The site on this DUF4440 domain-containing protein posed a mixed chemical problem: a binder had to cover a helical patch of valine, proline, leucine and alanine while satisfying the backbone groups and charged side chains around it. The structures and binding outcomes described here were all computed predictions, not experimental measurements.

Target sequence: MDYIASRPHRCNEKPDQRRRSMPSADARSPADTPEKLHMIIRDAINGTDLDAFCDAHEDDASVVLPPDGATAHGHDEIRAAIVPLLALGPEMETEVVKKLETDGLALTHGLWRLAVTEHGSRSEHRGVGTMVSRQQPDGTWRIVLDDPLSGV

Starting binder: NPSVEVMQRLKDDPEFHARFRREMREAMEEQGRSESLIDAILEAVDAEAAGFDGSADFSRTVQLALSFYLEVVAPRQ

In the starting model, binder L37 on helix 3 and R60, T61 and L64 on helix 4 covered the patch, while binder S34, S36 and E71 made hydrogen bonds at its rim. Each candidate was made from, and compared with, the best design so far, called the reference. Mutations always refer to the binder.

## Candidate 1

R33G+A65G+V72A trimmed a loop arginine that grazed target T48 and A87, and two helix 4 residues with no steady target contact. It ranked far lower, and no reliable complex emerged. The glycines may have loosened the loop and helix.

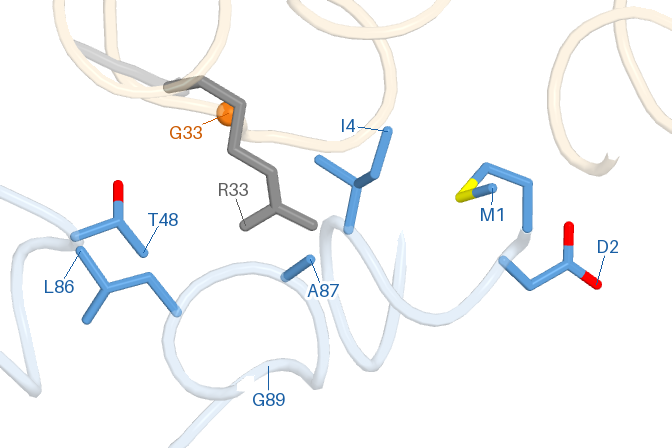
R33G, with the old side chain gray, the new residue orange, and target residues including T48, L86 and A87 blue. Throughout, dashed lines are the polar contacts of just the one model drawn; the text follows the consensus of the predictions, so the two can differ.

## Candidate 2

A40M lengthened a helix 3 alanine in slight contact with target L50 and V83. Predicted affinity fell sharply. This mutation alone left the binder without a dependable placement, suggesting that the helix needed a small residue here to sit as it did.

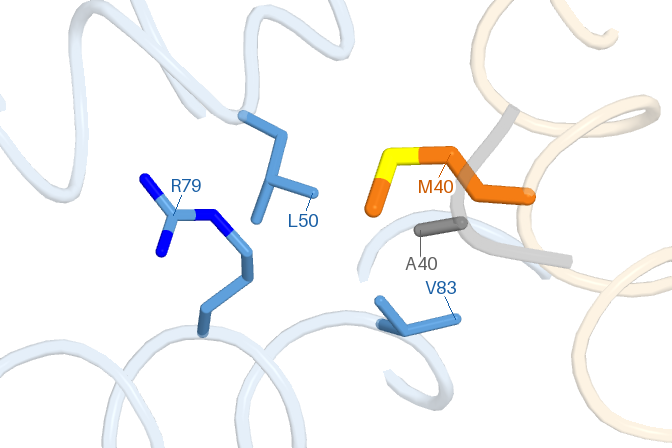
A40M beside target L50, R79 and V83.

## Candidate 3

S3D+E29R+L64I changed two noncontacting residues on helices 1 and 2, and the helix 4 leucine resting against target P84 and L88. It ranked higher and became the reference. I64 kept both partners and added target A87. The branched isoleucine plausibly fitted the nonpolar patch better, though the two charge changes may have contributed.

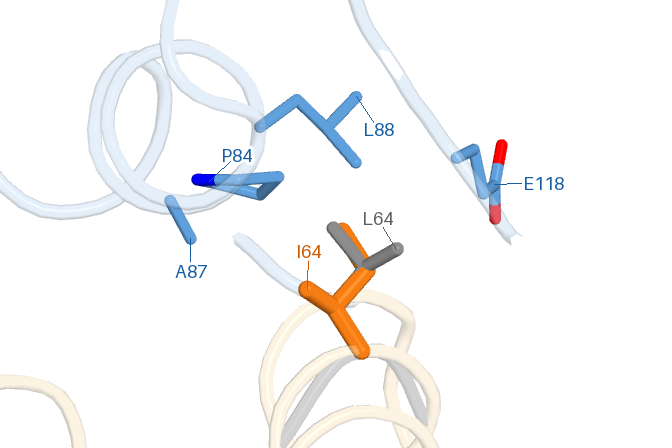
L64I with target P84, A87, L88 and E118, the old binder superposed on the new pose.

## Candidate 4

In R33F+S36V+I41L, the outgoing arginine hydrogen-bonded to the backbone of target A87. On helix 3, binder S36 skimmed target D49, L50, D51 and R79, and binder I41 leaned on target A87. The set was predicted to weaken binding greatly. No convincing arrangement was found, perhaps because two polar side chains at the rim had become hydrophobic.

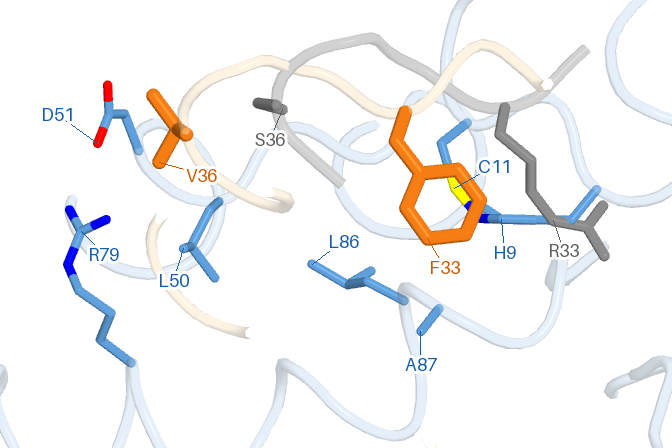
S36V and R33F with target residues including L50, D51, R79 and A87.

## Candidate 5

S36N+I41K+E71V altered the same rim serine, the isoleucine against target A87, and the helix 4 glutamate hydrogen-bonded to target H119. This candidate ranked far lower, with its docking unresolved. Valine could not keep that hydrogen bond, and lysine probably brought an unwelcome charge to the nonpolar patch.

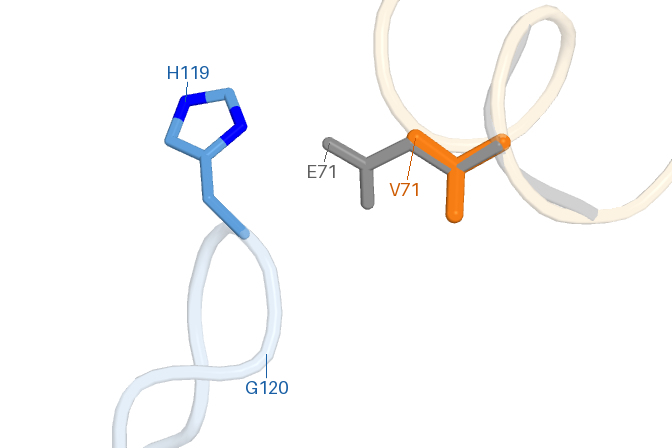
E71V near target H119 and G120, the variant superposed on the earlier pose.

## Candidate 6

G32E+S36L+E43Q replaced a loop glycine brushing target G47 and T48, the rim serine, and a noncontacting helix 3 glutamate. Predicted affinity dropped steeply, and the binding geometry became uncertain. The loop may have needed glycine's flexibility, or leucine may have been a poor neighbor for the target's aspartates.

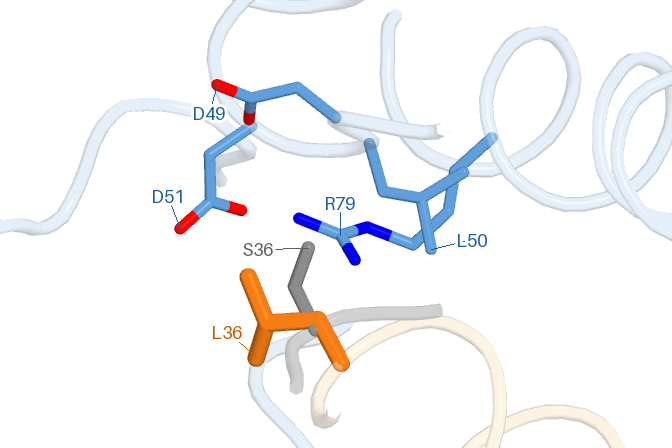
S36L beside target D49, L50, D51 and R79.

## Candidate 7

I41V+V45T+S67A changed the isoleucine against target A87, a noncontacting helix 3 valine, and a helix 4 serine just reaching target H119. Predicted affinity rose, and all three were carried forward. V41 only grazed target V83 and A87, A67 stayed marginal, and T45 made no steady contact. Binder A40, however, now packed against target V83. A smaller residue at 41 may have let helix 3 settle closer, although no variant isolated it.

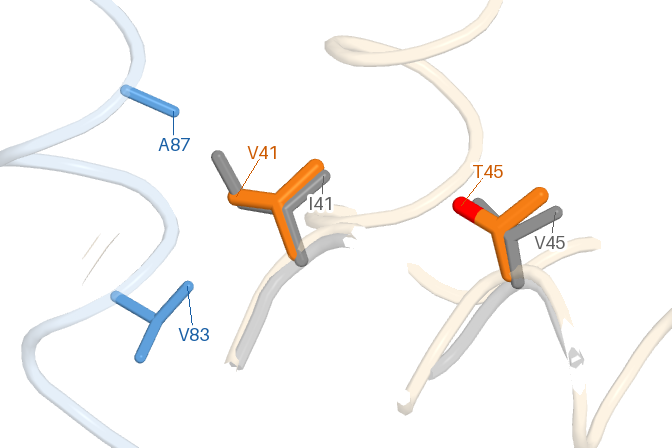
I41V and V45T with target V83 and A87.

## Candidate 8

G32L+L37S+V41F involved the loop glycine, the lightly engaged valine, and the leucine nestled among target T48, V83, L86 and A87. It ranked far below the reference and gave no trustworthy complex. Serine probably left much of the patch uncovered, while either larger residue could have added crowding.

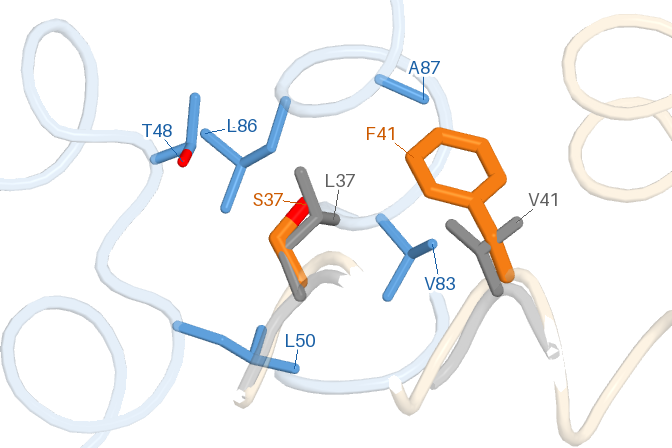
L37S and V41F, superposed on the earlier pose, with target T48, L50, V83, L86 and A87.

## Candidate 9

S34L+L37R+T61V changed that same leucine, the loop serine hydrogen-bonded to target T48, and the threonine against target V83. Binding was predicted to weaken greatly, with no clear docking position. Burying arginine's charge was a likely cost, as was losing the serine hydroxyl beside the target backbone.

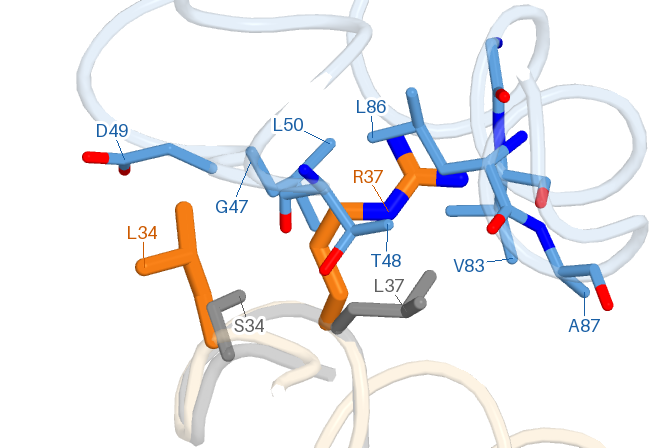
L37R and S34L, superposed on the earlier pose, with target residues including T48, V83 and L86.

## Candidate 10

R33Y+A49V+T61P replaced the arginine, then lying loosely along target T48 and L86 through G89, a noncontacting helix 3 alanine, and the threonine on target V83. It ranked far lower and could not be placed reliably. Proline, which lacks a backbone amide hydrogen, may have disrupted helix 4.

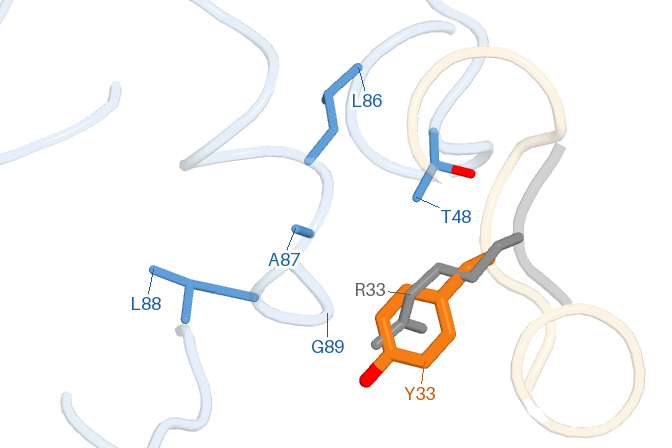
R33Y, superposed on the earlier pose, with target T48 and L86 through G89.

## Candidate 11

Q31R changed a helix 2 glutamine with no steady target contact. It was predicted to strengthen binding and joined the reference. R31 made no steady contact either, so the contacts did not explain the gain. Longer-range attraction to the target's acidic residues was one possibility.

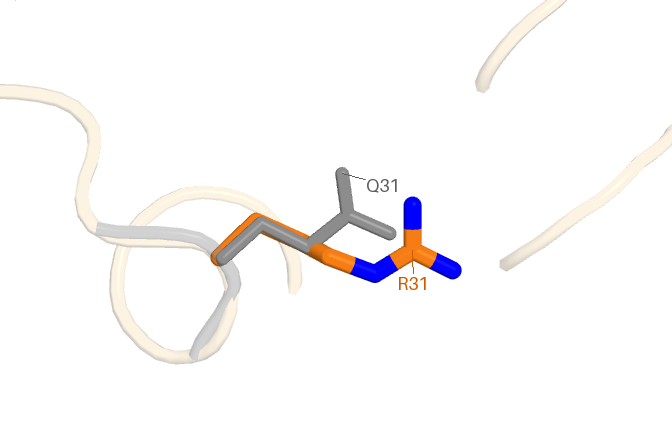
Q31R, with no target residue close enough to be drawn.

## Candidate 12

In R33L+T61M+E71L, the outgoing arginine lay against target T48 and bonded to the backbone of target A87. The threonine met target V83, and the glutamate both packed against and bonded to target H119. Predicted affinity fell heavily, leaving no credible bound model. Neither leucine could supply a side-chain hydrogen bond, which probably mattered, and methionine may have been too long.

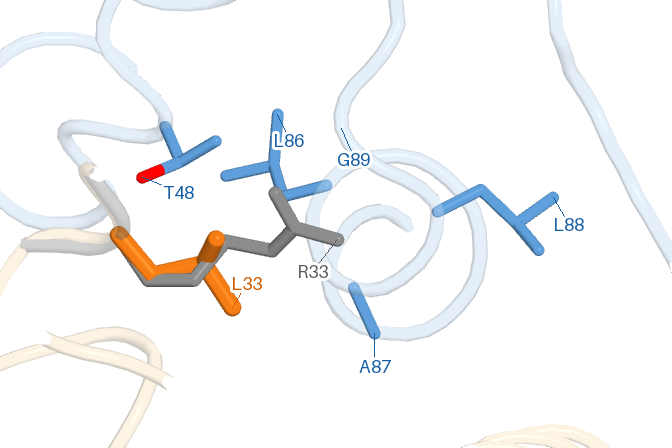
R33L, superposed on the earlier pose, near target residues including T48 and A87.

## Candidate 13

R33Y+I64L+E71N changed the hydrogen-bonding partners of target A87 and H119, and restored leucine where isoleucine covered target P84, A87 and L88. The candidate ranked far lower, its placement uncertain. Since the starting binder had docked with L64, suspicion fell more on the two rim mutations.

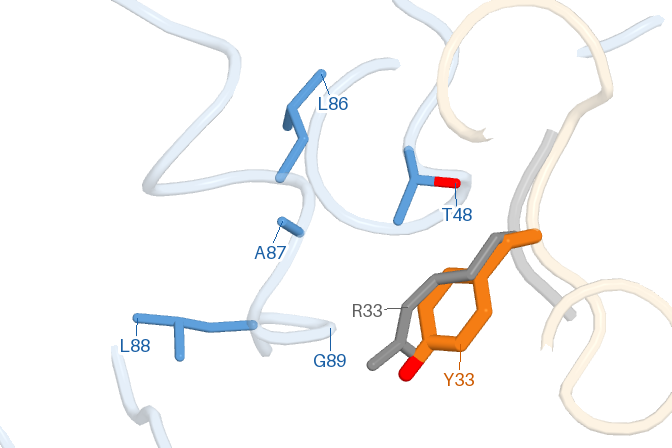
R33Y, superposed on the earlier pose, beside target residues including T48, A87 and L88.

## Candidate 14

R33F+T61P+E71N replaced the arginine on target T48 and A87, the threonine on target V83, and the glutamate on target H119. A large fall in predicted affinity followed, without a well-defined complex. Each mutation was a plausible cause: phenylalanine's ring offers no hydrogen-bond donor, proline strains helices, and asparagine is shorter than glutamate and uncharged.

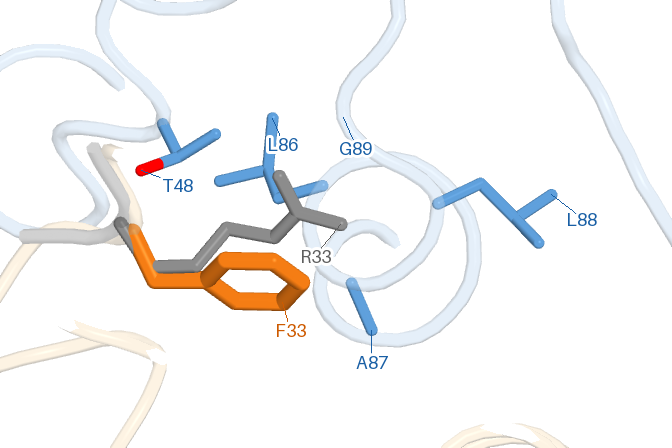
R33F, superposed on the earlier pose, with target T48 and L86 through G89.

## Candidate 15

R33T+A40Y+R60S changed the loop arginine, the alanine against target V83, and the helix 4 arginine that lay on target P84 and formed a salt bridge with target E118. It ranked far lower.

The binder docked in a shifted position. Y40 packed against target L50, R79 and V83, but T33 only brushed target T48, and S60 had no steady partner. Binder S36 gained a hydrogen bond to target D49 and contact with target D51. Binder L37 traded target T48 and A87 for L50, and binder I64 lost target L88. As with methionine, bulk at 40 seemed incompatible with the original seating, though losing the arginines could also have been responsible.

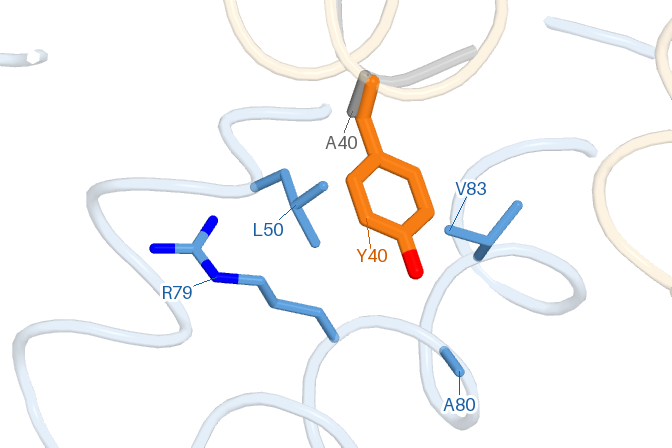
A40Y with target L50, R79, A80 and V83, the old binder superposed on the new pose.

## Candidate 16

S34N+L37K+T61S altered the serine bonded to target T48, the central leucine, and the threonine against target V83. It was predicted to weaken binding severely, and no dependable pose resulted. Lysine, like serine and arginine before it, was probably too polar for position 37.

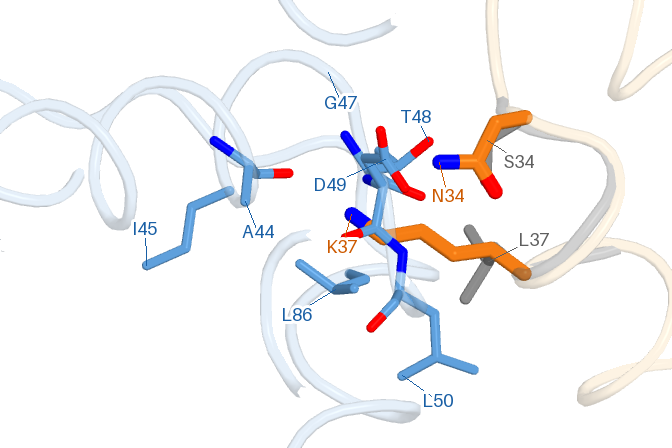
L37K and S34N, superposed on the earlier pose, with target residues including T48, L50 and L86.

## What the target wanted

The best design was candidate 11, carrying S3D+E29R+Q31R+I41V+V45T+L64I+S67A. It ranked far higher than the start, and its interface was predicted with confidence.

Final binder: NPDVEVMQRLKDDPEFHARFRREMREAMRERGRSESLIDAVLEATDAEAAGFDGSADFSRTVQIALAFYLEVVAPRQ

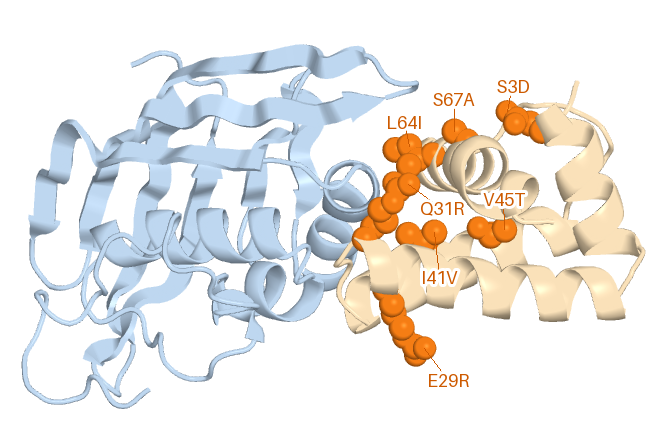
The whole final complex, with the target pale blue, the binder pale orange, and side chains differing from the start as orange spheres.

The predictions favored covering the target's V83 to L88 patch with aliphatic side chains, chiefly binder L37 and I64, supported by compact residues at binder positions 40, 41 and 61. At the rim they favored polar partners: binder S34 bonding to target T48, binder S36 and R33 to the backbones of target L50 and A87, binder R60 pairing with target E118, and binder E71 with target H119.

They disfavored bulk at binder position 40, the only liability shown by a single mutation. Polar or charged residues at 37, proline at 61, and hydrophobic replacements for the rim's hydrogen-bonding side chains also looked best avoided, although that evidence came entirely from combined mutations.